The starting design is a 75-residue minibinder that lays its single strand alongside a strand of an archaeal ATP-NAD kinase, with its second and third helices resting on the surface nearby. All structures and binding outcomes described here are computed, and none rests on an experimental measurement.

Target sequence: MKEEIAEHIAEVMKEEENTLFILGSGSTLYRIGKKIGIDKTLLGIDAVYRMKQVGKDLDEKGLLELIERYRKAKLVVSPIGAQGFILGRGNLQISPEVVRRIGIENIIVVATPSKLSSTPFLRVDTGDEELDREFYQKRYMIVVTGYRIMKAVKIQ

Starting binder sequence: MEEFEEAVKKLIRENKPEIFRRYREAESQDEDAMLNIIFEFLAGDENSIEFSLDKLRYLRKQAKDLVREFKEQQQ

This is the structural model for those sequences.
């Protein structure tokens, strides 16, 4: 399950060679890091460009600096906890400003099928009411659940 | 894939007036709004829908085509 997700994301990263990839926390993101051969942190936020680590255990300032440097960024996150939060729980380095600079459309969500069976909705709590509203107006977000396998999951 | 594509085309054809009605009322009239409407019809009462990447790409293409058709019908 996590290996199939990691294989899929590694392929995406190889294809998008001019994009900075910001990898969120969690065991699925850790497996992605192992698959591509970087020194991924389990609980931290790390960054990759052209399959090479360019940031490790970044804070907000470090994220903003990298995003400015590379101009195009995508964020890979997983739901944290039983409530389905992709932002606002254990990843506060990914602040509202970081999200706005990346763009909501450039967020990739990953989750195993078992994780999604216990959390039927995705949620956000960024601390920015307008940004949260923009997320909930999407109604669905695409979640990578395996190699070239996706789910459209409600966000509410 | 061919069976999925045929099923999606039939679903769209049979529900097009309601699809366009929901799209007209959407908060943002972009391709994602149309894609979400297609998801609603495919999901029925389910909270999520699973697709292969190829199926998702096909659905995005259908959403794009429907948006174009909607705009062509505006007076």
């Amino acid at each position: 399950m996590k290996e199939e997700i990691a294989e899929h994301i590694a392929e995406v990263m190889k294809e998008e060679e001019n994009t900075l990839f910001i990898l969120g926390s969690g065991s699925t993101l850790y497996r992605i890091g192992k698959k591509i051969g970087i020194d991924k942190t389990l609980l931290g936020i790390d960054a990759v460009y052209r399959m090479k680590q360019v940031g490790k255990d970044l804070d907000e300032k470090g994220l903003l600096e990298l995003i400015e440097r590379y101009r195009k960024a995508k964020l890979v996150v997983s739901p944290i906890g039983a409530q389905g939060f992709i932002l606002g729980r254990g990843n506060l380095q990914i602040s509202p400003e970081v999200v706005r600079r990346i763009g909501i459309e450039n967020i990739i969500v990953v989750a195993t099928p078992s994780k999604l069976s216990s959390t039927p909705f995705l949620r956000v709590d960024t601390g920015d009411e307008e940004l949260d509203r923009e997320f909930y107006q999407k109604r669905y977000m695409i979640v990578v659940t395996g190699y070239r396998i996706m789910k459209a999951v409600k966000i509410q | 894939m061919e069976e999925f594509e045929e099923a999606v085309k039939k679903l769209i054809r049979e529900n097009k007036p309601e699809i366009f009605r929901r799209y007209r009322e959407a908060e943002s009239q972009d391709e994602d709004a149309m894609l979400n409407i297609i998801f609603e019809f495919l999901a029925g009462d389910e909270n999520s829908i699973e697709f292969s990447l190829d199926k998702l790409r096909y659905l995005r293409k259908q959403a794009k085509d429907l948006v174009r058709e909607f705009k062509e019908q505006q007076q």

Binder Ile49, Phe51 and Leu53 form backbone hydrogen bonds with target Ala152, Met150 and Arg148, respectively. From the binder's second helix, Asn36, Phe39 and Glu40 gather around target Tyr140, while Leu56 in the third helix lies against target Ile142 and Met150.

Variant 1 has valine in place of Ser48 and methionine in place of Phe51, and predicted binding is much weaker. In the binder strand, Val48 adds contact with target Lys151, while Met51 keeps its backbone bond but packs against target Met150 instead of Ala152. Neither substitution can be singled out as the cause.

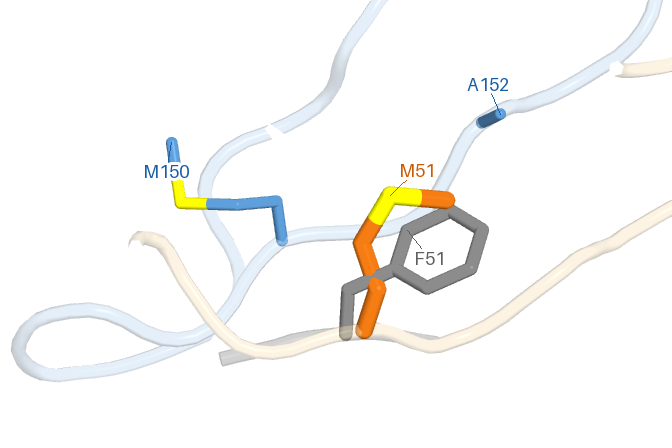
Methionine in place of binder Phe51 near target Met150 and Ala152, with the old side chain gray, the new one orange and target residues blue. Only one of the repeated predictions is pictured each time, with dashes for its possible hydrogen bonds; the description keeps to bonds found in a majority of the models.

With proline in place of Glu27 and serine in place of Asn47, variant 2 comes out ahead in the prediction and becomes the running best. Both positions lie in loops. Pro27 gives up a hydrogen bond to target Gln137, whereas Ser47 stays against target Phe121 and gains a backbone bond with Lys154. This extension of the strand pairing may account for the gain, though the substitutions are not tested separately.

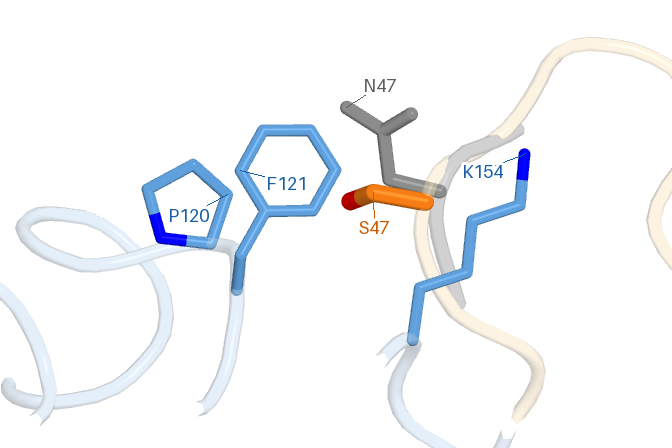
Serine in place of binder Asn47, near target Pro120, Phe121 and Lys154.

Variant 3 puts phenylalanine in place of Glu50 and aspartate in place of Ser52, and predicted affinity decreases sharply. Phe50 still touches target Ile149 and Lys151, and Asp52 only grazes the target strand. Losing a negative charge beside the lysine may contribute.

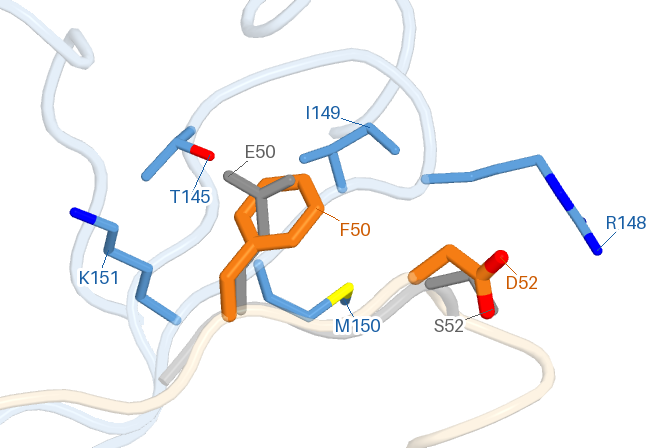
Phenylalanine in place of binder Glu50 and aspartate in place of Ser52, along target Arg148 to Lys151.

Aspartate in place of Glu40, in variant 4, is predicted to be beneficial and is carried forward. In the running best, this second-helix glutamate forms a salt bridge with target Arg139 and rests against Tyr140. Aspartate, one methylene shorter, keeps the bridge and hydrogen-bonds to the tyrosine, suggesting that its carboxylate is better placed to serve both partners. Binder Glu46 also gains a backbone hydrogen bond to target Lys154, while Pro27 loses contact with target Gln137.

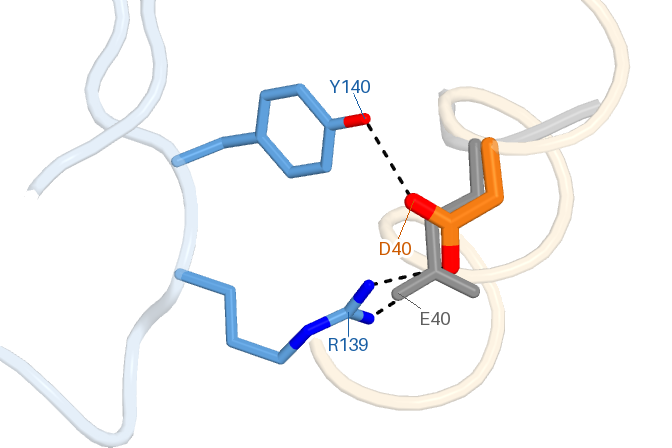
Aspartate in place of binder Glu40, with target Arg139 and Tyr140.

In variant 5, leucine in place of Phe51 is predicted to be neutral, so the running best stands. The backbone bond to target Met150 persists, but packing against Ala152 is lost. New contacts from binder Asn36 to target Arg139 and from binder Ser48 to target Lys151 may compensate.

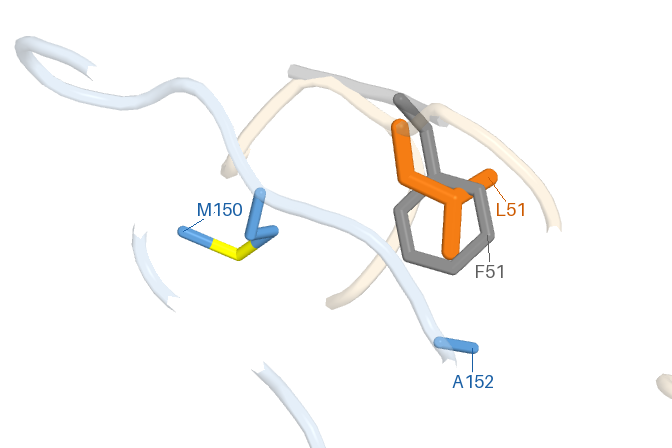
Leucine in place of binder Phe51, beside target Met150 and Ala152.

Variant 6 combines glutamate in place of Asp32 with aspartate in place of Glu50 and comes out far behind in the prediction. Glu32 reaches from the second helix to form a salt bridge with target Lys138. Asp50 forms one with target Lys151 but no longer touches Ile149. These contacts do not explain so large a loss.

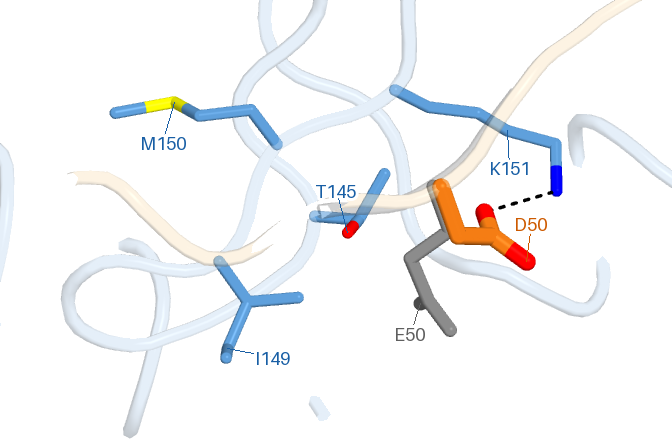
Aspartate in place of binder Glu50, near target Ile149 and Lys151.

Asparagine in place of Ile49 gives variant 7 weaker predicted binding. The backbone bond to target Ala152 is unchanged, so the contacts offer no explanation. One possibility is that asparagine, polar and a poor strand former, supports the binder strand less well than isoleucine.

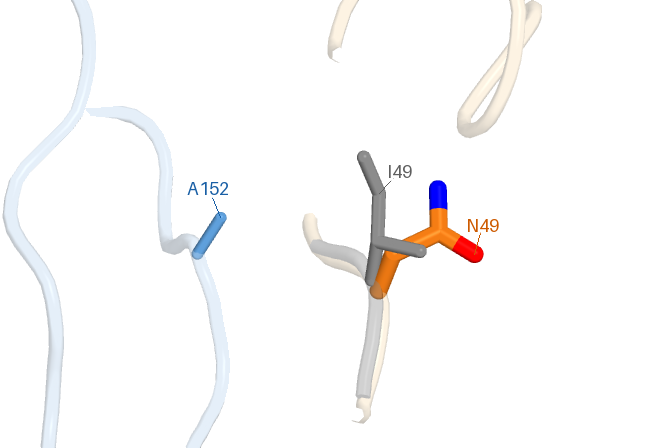
Asparagine in place of binder Ile49, opposite target Ala152.

For variant 8, with leucine in place of Phe20 and serine in place of Glu46, predicted affinity is essentially unchanged, and neither is kept. Position 20, in the first helix, makes no lasting contact with the target. Loop position 46 bonds to target Lys154 through its backbone, as serine can equally do.

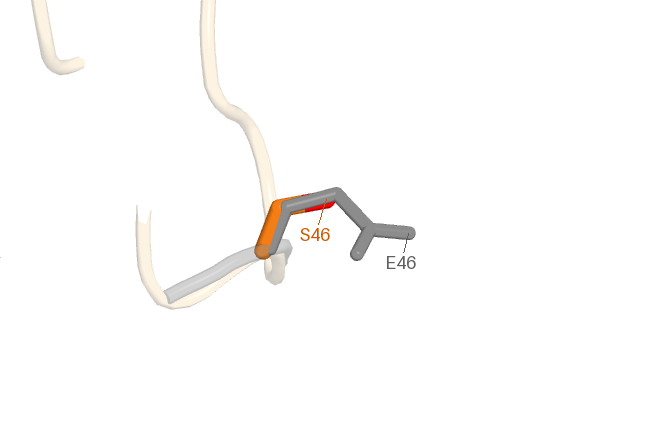
Serine in place of binder Glu46, with no target residue near enough to show.

Variant 9 carries valine in place of Ile49 and aspartate in place of Glu50, and predicted affinity decreases. Val49 preserves the backbone bond to target Ala152, and Asp50 again trades contact with target Ile149 for a salt bridge to Lys151. Valine suits strands well, so any cost at position 49 may come from its smaller hydrophobic bulk.

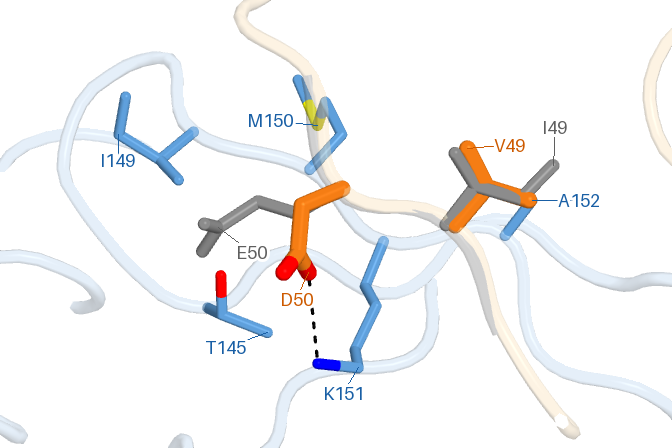
Valine in place of binder Ile49 and aspartate in place of Glu50, along target Ile149 to Ala152.

Leucine in place of Phe51 and glutamine in place of Lys55 are predicted to be tolerated in variant 10, without displacing the running best. The contacts shift as in variant 5, and position 55, in the third helix, has no persistent target partner with either side chain.

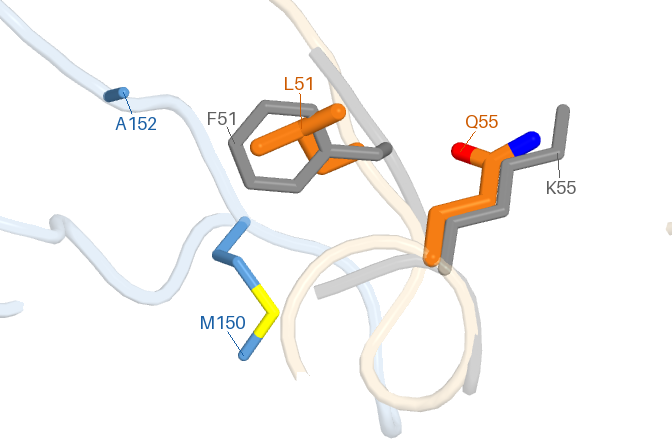
Leucine in place of binder Phe51 and glutamine in place of Lys55, with target Met150 and Ala152.

Variant 11, with phenylalanine in place of Glu50 and tryptophan in place of Ser52, comes out behind in the prediction. Both rings lie against target Ile149, but position 50 loses contact with target Lys151. The added hydrophobic surface apparently does not make up for removing an acid near that lysine.

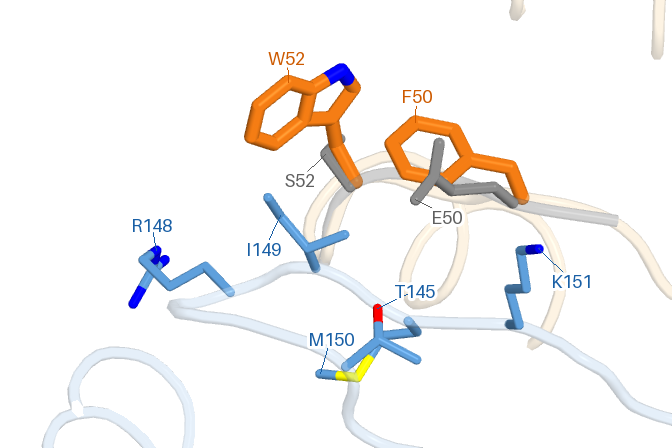
Phenylalanine in place of binder Glu50 and tryptophan in place of Ser52, along target Arg148 to Lys151.

In variant 12, phenylalanine in place of Asp40 and methionine in place of Ala43 are predicted to be strongly deleterious. Met43 extends from the second helix to target Tyr140, Ala152 and Lys154. Phe40, however, can form neither the salt bridge to target Arg139 nor the hydrogen bond to Tyr140, a loss that probably outweighs the new packing.

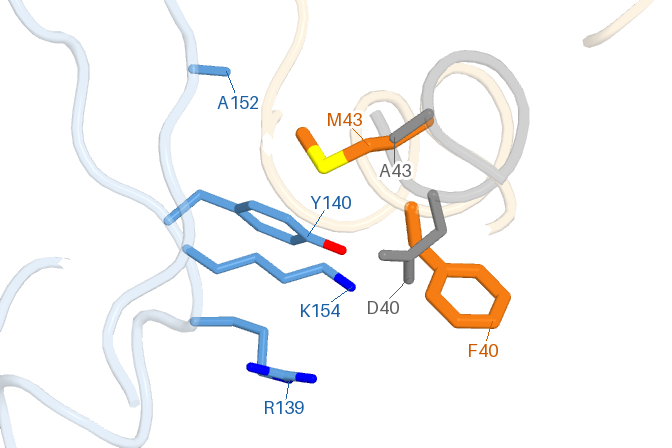
Phenylalanine in place of binder Asp40 and methionine in place of Ala43, with target Arg139, Tyr140, Ala152 and Lys154.

Variant 13 has asparagine in place of Asp40 and alanine in place of Ser47, and predicted binding is far weaker. Asparagine resembles aspartate in size but is uncharged, and the polar links to target Arg139 and Tyr140 disappear. Ala47 keeps its backbone bond but loses contact with target Pro120. Together with variant 12, this points to a need for charge at position 40, although neither variant isolates it.

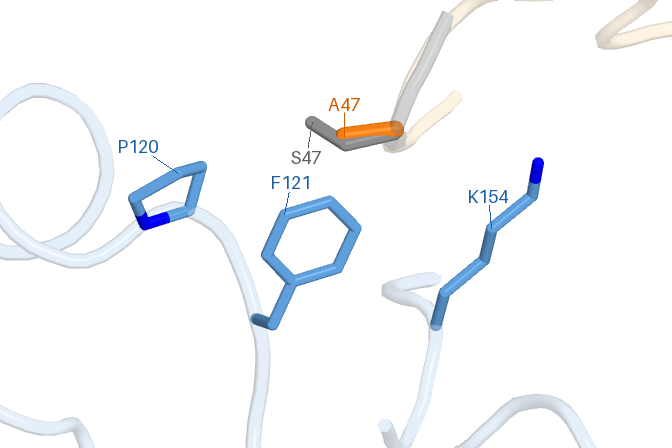
Alanine in place of binder Ser47, near target Pro120, Phe121 and Lys154.

Tryptophan in place of Ser47 leaves variant 14 level with the running best in the prediction, and serine stays. The indole adds packing against target Lys154 and Gln156 while the backbone bond holds. This loop position seems to have room for bulk without profiting from it.

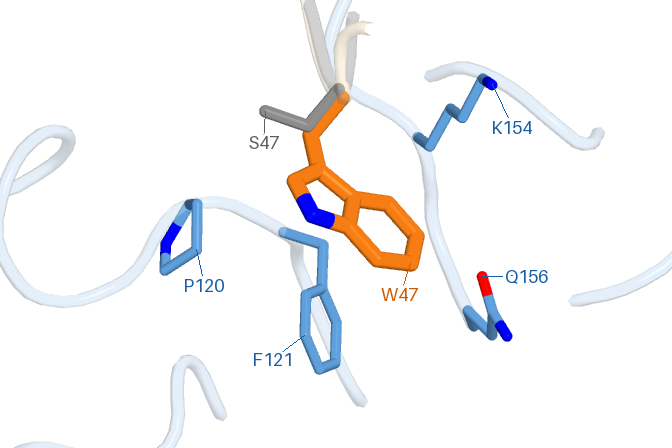
Tryptophan in place of binder Ser47, among target Pro120, Phe121, Lys154 and Gln156.

With aspartate in place of Phe51 and tyrosine in place of Leu53, variant 15 falls far behind in the prediction. The complex cannot be modelled reliably, so its new contacts are unknown. Both original residues pair with the target strand, and a charge near nonpolar target Ala152 or a larger ring at position 53 could upset that arrangement.

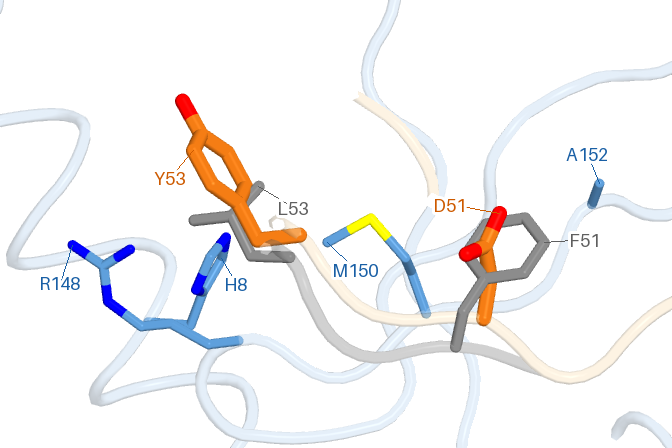
Aspartate in place of binder Phe51 and tyrosine in place of Leu53, with target His8, Arg148, Met150 and Ala152.

Variant 16 introduces tyrosine in place of Asn36 and glutamate in place of Leu53, a pair predicted to be highly damaging. Tyr36 lies against target Lys138 and Tyr140 but lacks asparagine's hydrogen bond to the Lys138 backbone. Glu53 gains a salt bridge with target Arg148 and touches Met150. The lost hydrogen bond, or the cost of partly burying a carboxylate, may be responsible.

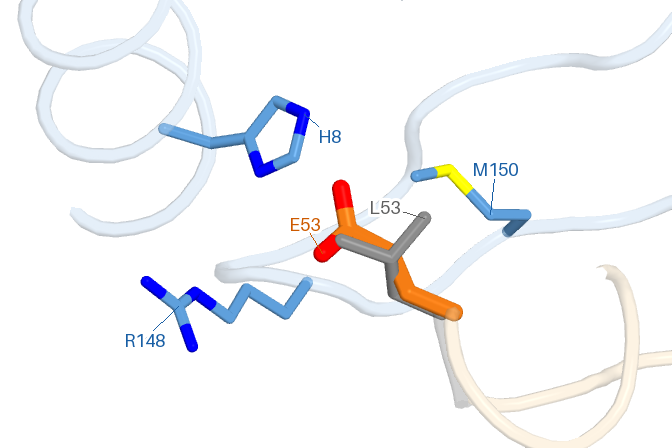
Glutamate in place of binder Leu53, near target His8, Arg148 and Met150.

Variant 17 pairs aspartate in place of Glu50 with leucine in place of Phe51, and predicted affinity increases, making it the running best. Asp50 forms a salt bridge with target Lys151, and Leu51 settles against target Met150. Binder Gly44, Ser48 and Ile49 gain contacts with target Lys154, Lys151 and Ala152, respectively. Leu51 alone is neutral in the prediction and Asp50 falls behind with other partners, so the two neighbours probably work together to seat the strand.

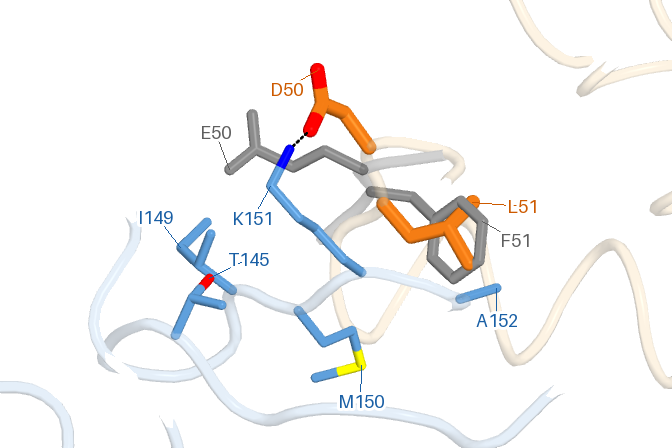
Aspartate in place of binder Glu50 and leucine in place of Phe51, along target Ile149 to Ala152.

Glutamate in place of Asp45, in variant 18, is predicted to be neutral and is not retained. Either acid only brushes target Lys154 from this loop, and the extra length adds no interaction.

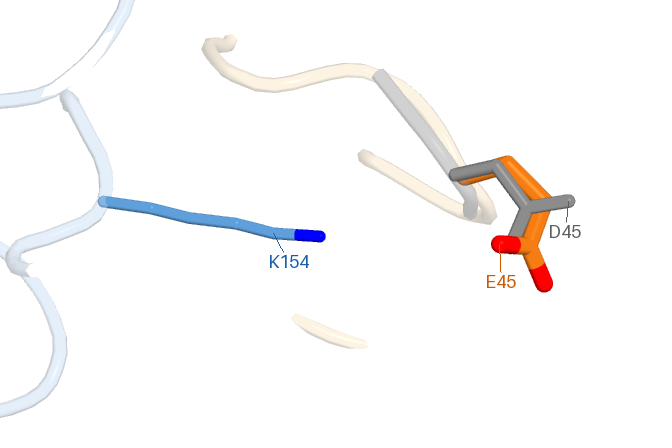
Glutamate in place of binder Asp45, near target Lys154.

In variant 19, leucine in place of Phe39 and tyrosine in place of Asp50 make predicted binding much weaker. Leu39 no longer reaches target Ile142, and Tyr50 touches target Lys151 without a salt bridge. Binder Ile49 also loses its packing against target Ala152, as do binder Leu51 and Leu56 against target Met150, suggesting that the whole hydrophobic patch loosens.

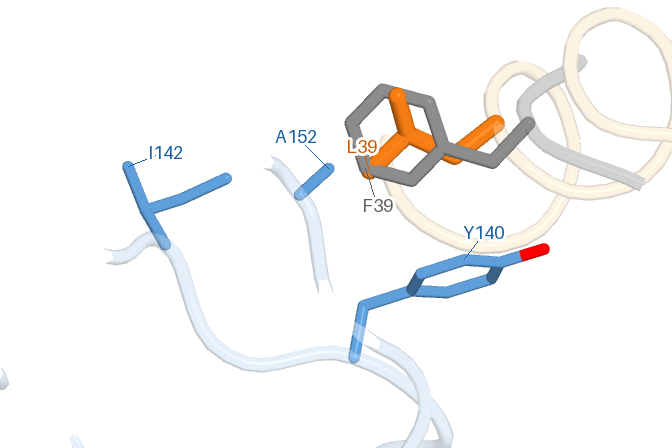
Leucine in place of binder Phe39, with target Tyr140, Ile142 and Ala152.

The best design overall is variant 17, which carries Pro27, Asp40, Ser47, Asp50 and Leu51. It comes out far ahead of the starting design in the prediction, and its interface is modelled with confidence.

Final binder sequence: MEEFEEAVKKLIRENKPEIFRRYREAPSQDEDAMLNIIFDFLAGDESSIDLSLDKLRYLRKQAKDLVREFKEQQQ

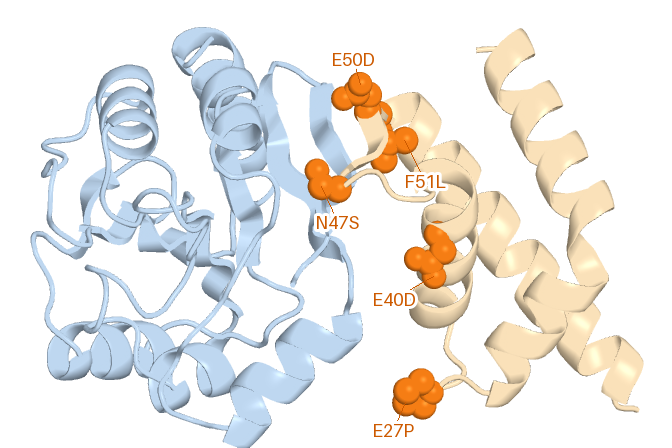
The final complex, with the target pale blue, the binder pale orange and side chains that differ from the start as orange spheres.

Against this target, the predictions favor a binder whose backbone at positions 47, 49, 51 and 53 pairs with target Lys154, Ala152, Met150 and Arg148. Hydrophobic side chains back up this pairing, with binder Phe39, Ile49, Leu51, Leu53 and Leu56 covering target Tyr140, Ile142, Met150 and Ala152. Around that patch, short polar residues are favored: aspartate at 40 for target Arg139 and Tyr140, aspartate at 50 for target Lys151 when leucine occupies 51, and probably asparagine at 36 for the target Lys138 backbone. Position 47 accepts serine or tryptophan, and positions 20, 45, 46 and 55 tolerate the substitutions tried.

The predictions disfavor asparagine at 49 and, on the evidence of paired substitutions only, removing the acid at 40 or 50, shrinking Phe39, or putting a charge at 51 or 53. Extra packing or a new salt bridge is not enough to ensure stronger predicted binding, particularly when an existing hydrogen bond or hydrophobic contact is given up for it.